# Mutational analysis of a minibinder against 8-oxo-dGTP diphosphatase

The target is an 8-oxo-dGTP diphosphatase from Micrococcales. The binding site lies near its C-terminus, where helical segments and a connecting loop present a mixture of charged, polar and hydrophobic side chains.

Target sequence: MTVVAALLVDDLVRPTRLLAARRSAPPELAGCWEFPGGKVEPGEDLVQALRRELREELGTELTLGDRLPAPHEEGWPLTGAWRMHLWWAVPQHRPEPLEDHDALRWLAPEDLHSVPWLRTNVAIVTAVAQRMLAG

Starting binder, 68 residues: DKEEELKELIEKTERFLKYVVNAFPYLIKNGKGGDPEYVEEAVEILVEYIPKRLKQILEELKKILEKQ

The two are predicted to dock like this:
């Protein structure tokens, strides 16, 4: 059971800003922030799903970078048997919250904890911030 | 130029400190609710990340000093 998401940044070589997206649904998760993405559908590979989700949710195509290494081959753990894979990417168009999100925010890595991330994303947020601060 | 490298190291160190100052209150506040993920991340920052970054900052400082 696989979820894909984008680490949307301003630049793939020296990222200084990361896009966080605030969920508008379901009611128990509304107001929490996440990396934009979604579930892989039958017949899709991971990158196909990623491009479809970002087009649908944010109205943008992607210049794709590397995958974020995960602690396990299956990906980053989410609730239950769900696992997430993430890619660094630059949006080719200005992202707009078209579906599933009601706010977008570009954050510096040292400020990533200024928004309430989904609990299951806490380890990912930490890893992302530290990688961006290392550059 | 030694001075320019020191300015860059100062800026990197300031961002590291700002990250630490922002991360711990967030993780501790949310960890009081009993979710172990927040505490686990706070411990990793304290035990793994902070010592690693301090060593890196020290090594960069030594390199700048050696350029004479």

The binder's first helix places Arg15, Lys18 and Asn22 at the target's acidic Glu110–Asp111 pair, and Tyr19, Ala23 and Tyr26 around target His113. Its second helix runs along target Arg119, Val122, Ala123, Thr126 and Gln130.

Every structure and effect described here is predicted, and none rests on a binding measurement. Each step mutates the reference, meaning the best design so far, and is compared with it. Mutations are carried forward only where stated.

## Aspartate in place of Glu41, glutamate in place of Tyr49

With aspartate at binder position 41 and glutamate at 49, predicted affinity falls sharply. In the reference, Glu41 lies across target Val122, Ala123 and Thr126, hydrogen bonding to the threonine, while Tyr49 rests on target Gln130. The variant cannot be placed reliably. Both side chains become shorter and may lose their reach, but their effects cannot be separated.

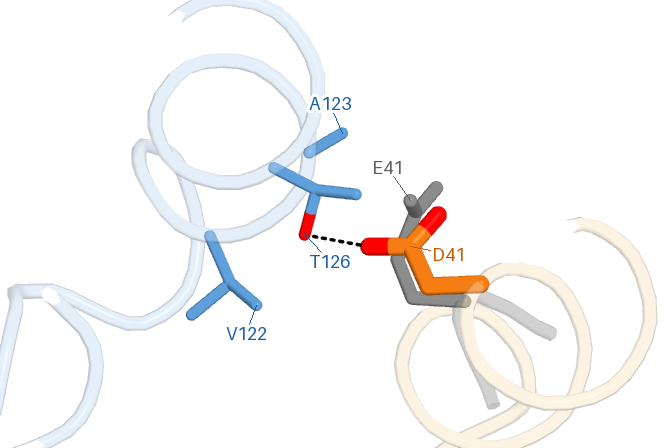
Aspartate in place of Glu41 near target Val122, Ala123 and Thr126, with the old side chain gray, the new one orange and target residues blue. Dashes in these pictures mark polar contacts in a single prediction; a bond that most other predictions lack is treated as absent in the text.

## Asparagine in place of Arg15

Asparagine in place of Arg15 is strongly disfavored by the calculation. The arginine lies against target Glu110, and without it no dependable binding mode emerges. A short, neutral amide probably lacks the length and charge that suit this acidic neighbor.

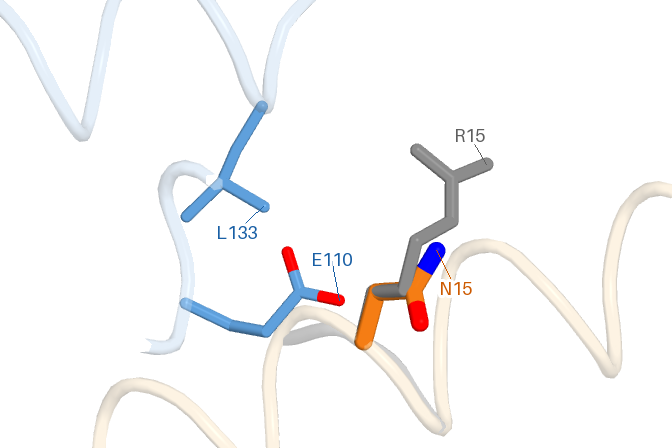
Asparagine in place of Arg15, superimposed on the reference pose, with target Glu110 and Leu133.

## Alanine in place of Tyr38

The binder with alanine in place of Tyr38 is predicted to bind worse. The tyrosine covers target Arg119 and Val122, a span that a methyl group is unlikely to fill. The variant's position on the target is uncertain.

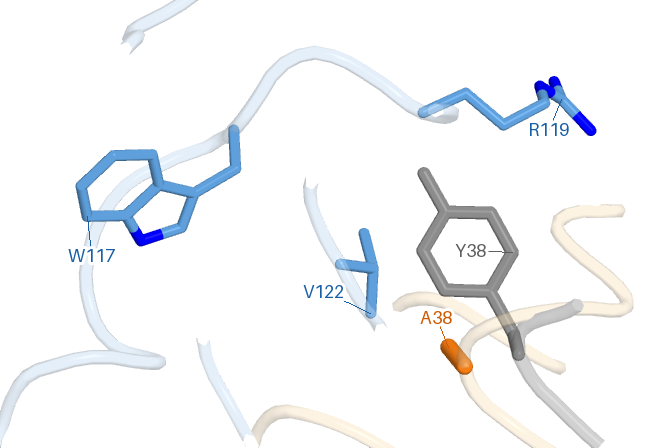
Alanine in place of Tyr38, with target Trp117, Arg119 and Val122.

## Arginine in place of Lys12

Arginine in place of Lys12 is predicted to be neutral. The lysine only grazes target Gly135, and the arginine finds no lasting partner, as is plausible for an exchange that preserves charge at the rim of the site.

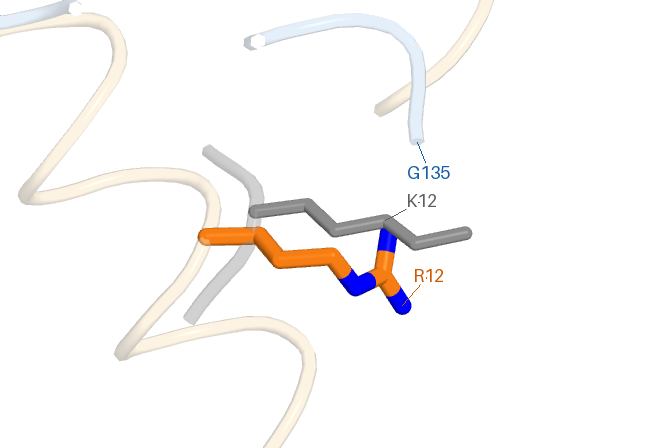
Arginine in place of Lys12, with target Gly135.

## Asparagine in place of Glu48

Predicted affinity rises with asparagine in place of Glu48, and this variant becomes the reference. Neither residue makes sustained contact with the target, and elsewhere binder Tyr19 loses its packing against target Gln130. The contacts do not explain the gain.

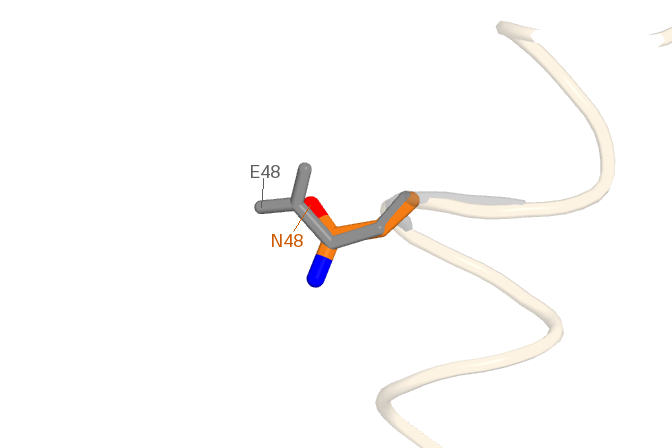
Asparagine in place of Glu48, with no target residue near enough to be drawn.

## Tyrosine in place of Lys18

Tyrosine in place of Lys18 is predicted to be highly deleterious. The lysine leans on target Glu110 and forms a salt bridge with target Asp111, whereas the variant has no well-defined bound arrangement. An uncharged phenol cannot reproduce the ion pair, and its bulk may add to the cost.

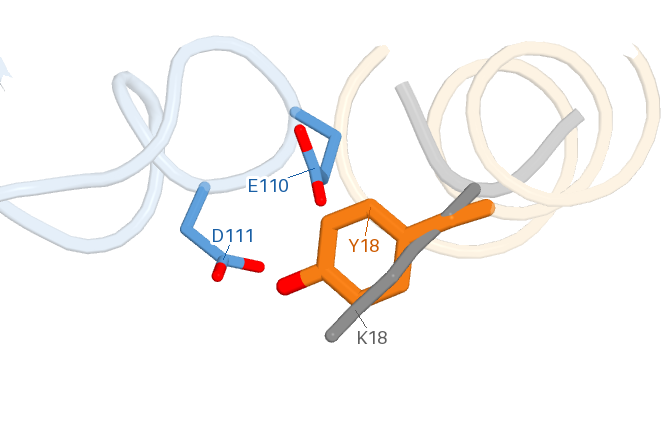
Tyrosine in place of Lys18, overlaid on the reference pose, with target Glu110 and Asp111.

## Phenylalanine in place of Leu27, tyrosine in place of Glu44

The calculation strongly disfavors phenylalanine at binder position 27 combined with tyrosine at 44. Leu27 and Glu44 only brush the target, at its Val122 and Gln130 respectively. The new rings may crowd the interface, but no trustworthy complex is obtained, and neither mutation can be singled out.

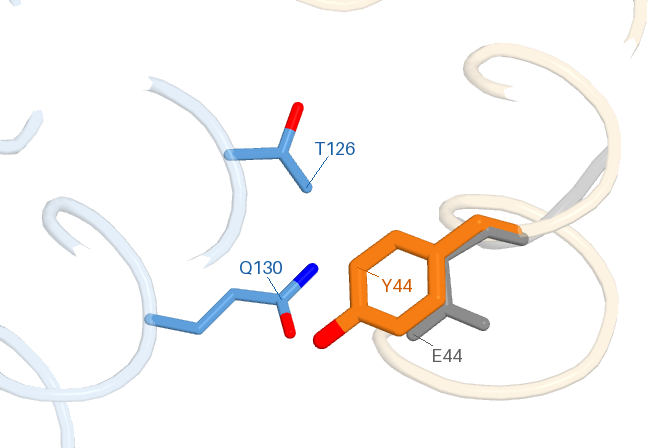
Tyrosine in place of Glu44, superimposed on the reference pose, with target Thr126 and Gln130.

## Tyrosine in place of Arg15, tryptophan in place of Glu41

A binder carrying tyrosine at 15 and tryptophan at 41 is predicted to bind far worse. It gives up the positive charge beside target Glu110 and the carboxylate that hydrogen bonds to target Thr126, and its placement is unresolved. Given the earlier asparagine result, losing Arg15 could suffice, so little can be concluded about tryptophan.

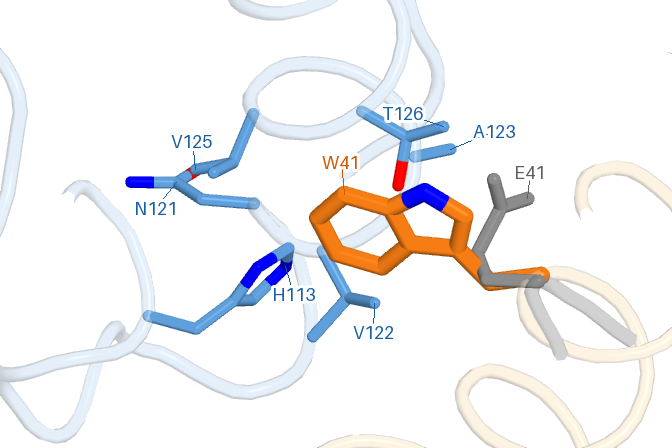
Tryptophan in place of Glu41, overlaid on the reference pose, with target residues including Val122, Ala123 and Thr126.

## Threonine in place of both Tyr19 and Asn22

Predicted affinity falls steeply when threonine replaces both Tyr19 and Asn22. The tyrosine spans target Glu110, His113, Ala129 and Leu133, while the asparagine hydrogen bonds to target Asp111 and the backbone of target Glu110. No convincing complex remains. Short, branched threonine probably supplies neither the ring's surface nor the amide's geometry, although the share of each loss is unknown.

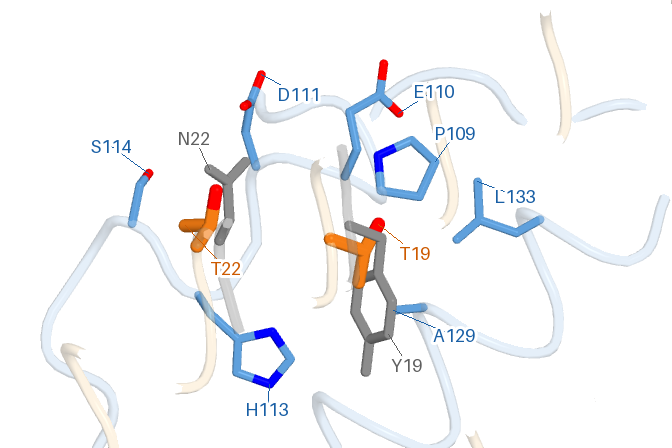
Threonines in place of Tyr19 and Asn22, with target residues including Glu110, Asp111, His113, Ala129 and Leu133.

## Serine in place of Asp1

Serine in place of Asp1 leaves predicted affinity essentially unchanged. The binder's N-terminus does not steadily engage the target in either form. A salt bridge appears between binder Asp35 and target Arg119, without evident benefit.

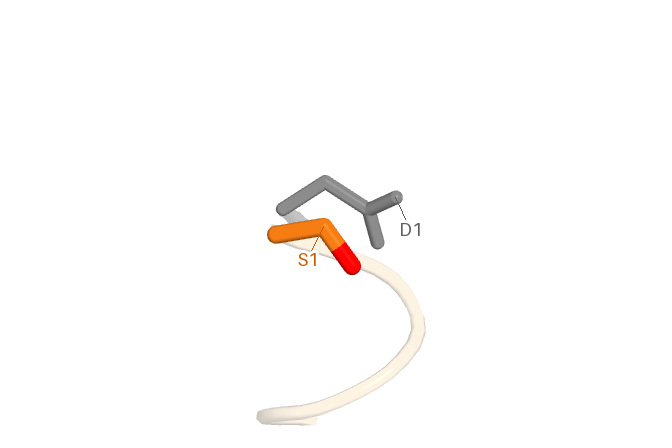
Serine in place of Asp1, with no target residue close enough to show.

## Glutamine in place of Arg15, glycine in place of Ala23

Together, glutamine at binder position 15 and glycine at 23 are predicted to be severely deleterious. The original residues meet target Glu110 and His113 respectively, and the variant cannot be positioned with confidence. The lost charge, the lost methyl group and glycine's tendency to loosen helices could each contribute.

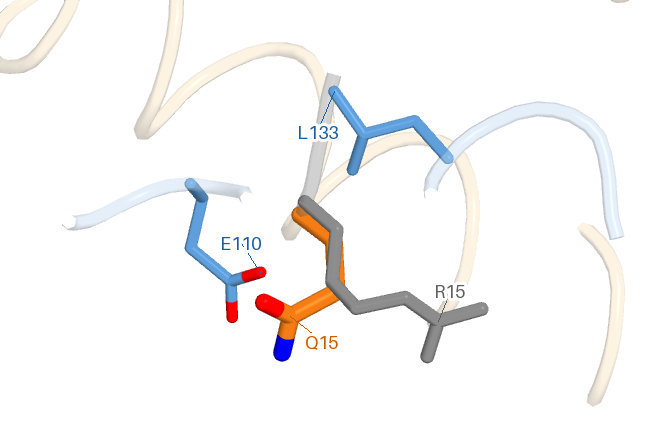
Glutamine in place of Arg15, superimposed on the reference pose, with target Glu110 and Leu133.

## Lysine in place of Arg15

With lysine in place of Arg15, the design is predicted to bind about equally well. Lysine lies against target Glu110 just as arginine does. The contrast with asparagine suggests that this position needs a long, positive side chain, and that the guanidinium group itself is dispensable.

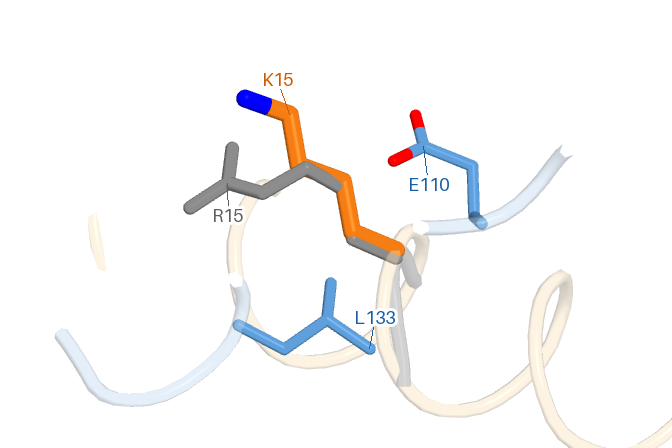
Lysine in place of Arg15, with target Glu110 and Leu133.

## Glutamine in place of Tyr38

Glutamine in place of Tyr38 is disfavored by the calculation. It still touches target Val122, but neither it nor binder Glu37 now packs against target Arg119. New contacts from binder Tyr19 and Leu27 to target His113, and from binder Tyr26 to target Val115, do not compensate. As with alanine, the likely deficit is a broad ring alongside the arginine.

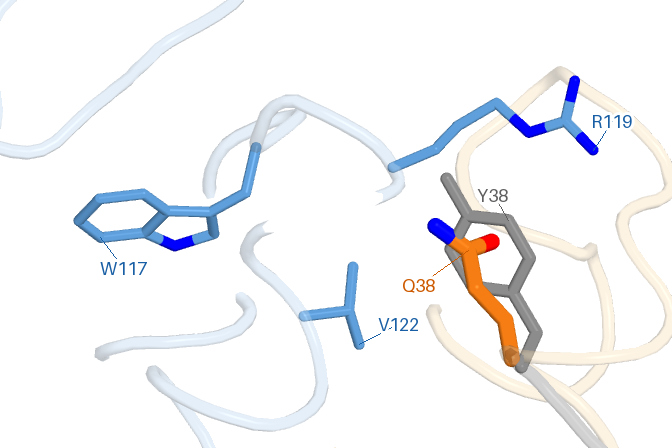
Glutamine in place of Tyr38, with target Trp117, Arg119 and Val122.

## Histidine in place of Arg53

Predicted affinity falls with histidine in place of Arg53. A glancing contact with target Leu133 disappears, while binder Tyr19 gains packing and a hydrogen bond with target Gln130. These changes do not readily account for the decline.

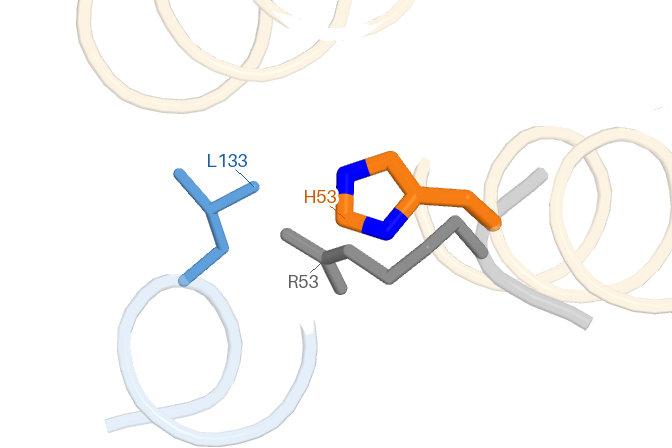
Histidine in place of Arg53, with target Leu133.

## Tyrosine in place of Lys12, alanine in place of Arg15

Tyrosine at binder position 12 with alanine at 15 is heavily disfavored by the calculation. Lys12 scarcely reaches target Gly135, whereas Arg15 sits against target Glu110, and the variant lacks a reliable bound orientation. Earlier steps cast suspicion on the alanine, but a cost from the tyrosine cannot be excluded.

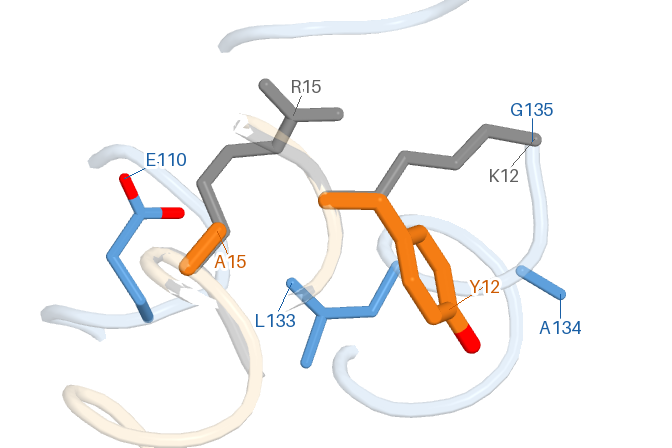
Tyrosine in place of Lys12 and alanine in place of Arg15, overlaid on the reference pose, with target Glu110, Leu133, Ala134 and Gly135.

## Histidine in place of Leu27

Histidine in place of Leu27 is predicted to be highly beneficial and joins Asn48 in the reference. Where leucine only skims target Val122, histidine settles against target His113. Binder Tyr19 gains packing and a hydrogen bond with target Gln130, and binder Tyr26 reaches target Pro116, although binder Asn22 loses its hydrogen bond to target Asp111.

A compact, polar ring may suit the target's imidazole better than an aliphatic chain does. Whether phenylalanine could serve remains open, since it appears only alongside another mutation.

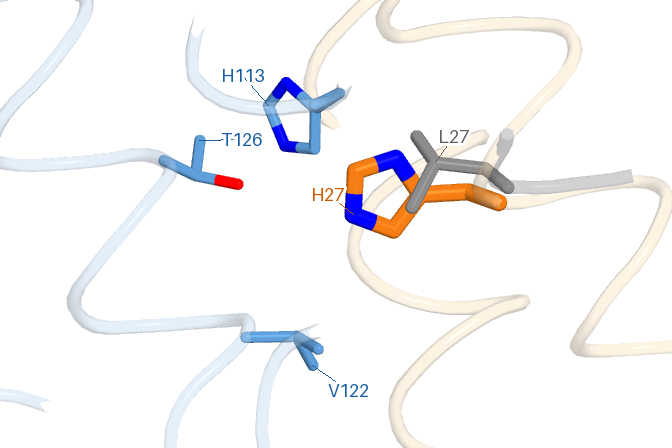
Histidine in place of Leu27, with target His113, Val122 and Thr126.

## Lysine in place of Leu17, leucine in place of Glu41

The calculation favors lysine at binder position 17 together with leucine at 41, and both enter the reference. Leu41 keeps the glutamate's contacts with target Val122 and Ala123 and trades the hydrogen bond to target Thr126 for packing. Position 17 has no persistent target contact before or after, and binder Tyr26 releases target Pro116. Leucine plausibly covers its largely nonpolar patch without the cost of desolvating a carboxylate, but the gain can be assigned only to the pair.

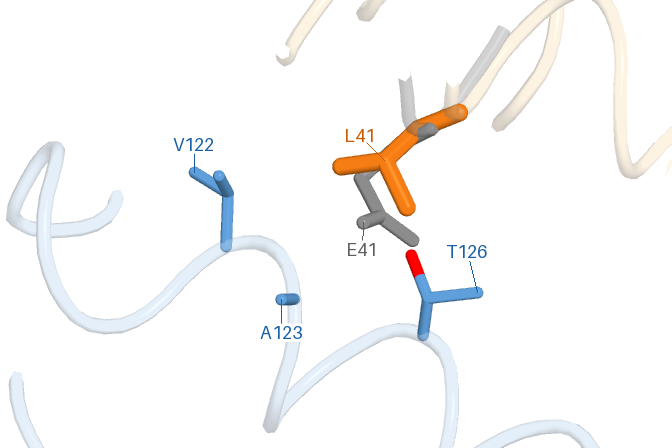
Leucine in place of Glu41, with target Val122, Ala123 and Thr126.

## Serine in place of Pro25

With serine in place of Pro25, the design is predicted to bind far worse. Neither residue holds a target contact, yet the surrounding interface changes. Binder Arg15 leaves target Glu110, binder Lys18 loses its salt bridge to target Asp111, and binder Tyr26 exchanges its hydrogen bond to the backbone of target Trp117 for contact with target Ser114. New hydrogen bonds from binder Tyr19 and Asn22, to target His113 and Asp111 respectively, do not offset this. Proline may shape the first helix so that its side chains meet the target in register.

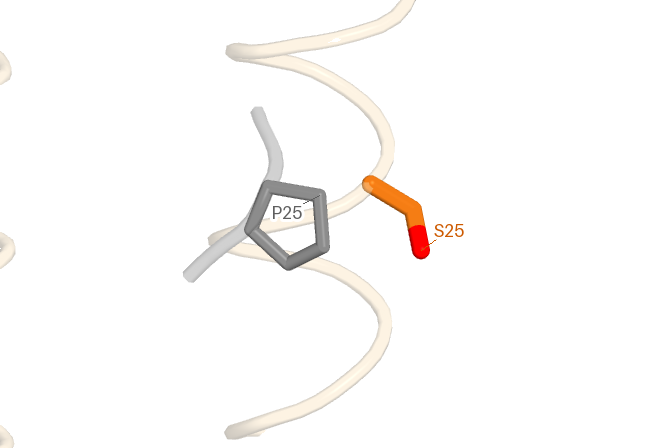
Serine in place of Pro25, with the reference binder superimposed on the new pose and no target residue near enough to be drawn.

## The resulting design and the preferences of the site

The best design carries lysine in place of Leu17, histidine in place of Leu27, leucine in place of Glu41 and asparagine in place of Glu48. It is predicted to bind far better than the starting binder, and its interface is modelled with confidence.

Final sequence: DKEEELKELIEKTERFKKYVVNAFPYHIKNGKGGDPEYVELAVEILVNYIPKRLKQILEELKKILEKQ

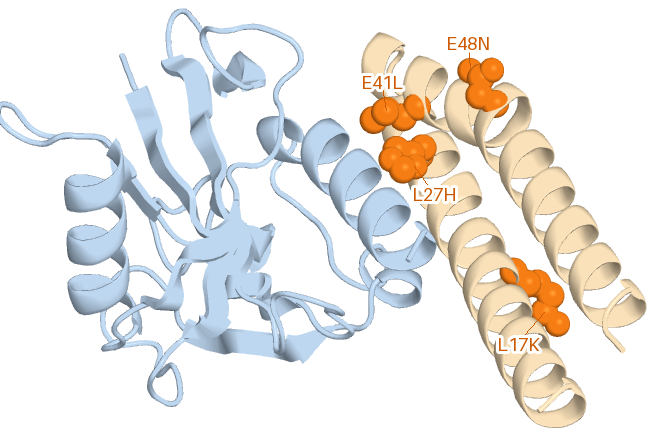
The whole final complex, with the target pale blue, the binder pale orange and the side chains that differ from the start as orange spheres.

At the target's Glu110 and Asp111, the predictions favor long, positive binder side chains: arginine or lysine at 15 and lysine at 18. Around target His113 they favor histidine at binder position 27, the clearest single gain. Binder Tyr19, Asn22, Ala23 and Tyr26 complete this face with packing and hydrogen bonds, although none is tested alone, and Pro25 appears to support it indirectly.

On the second helix, the predictions favor tyrosine at 38 against target Arg119 and Val122, with acidic binder residues Asp35 and Glu37 pairing with the same arginine. Leucine at 41, over target Val122, Ala123 and Thr126, is favored in company with binder Lys17, while binder Tyr49 covers target Gln130. Asparagine at 48 and arginine at 53 are preferred for reasons the contacts leave unclear.

The predictions argue against neutral residues at binder positions 15 and 18, smaller side chains at 38 and serine at 25. From paired mutations only, they also discourage shortening the side chains at 19 and 22 or at 41 and 49, and placing large aromatic rings at both 27 and 44.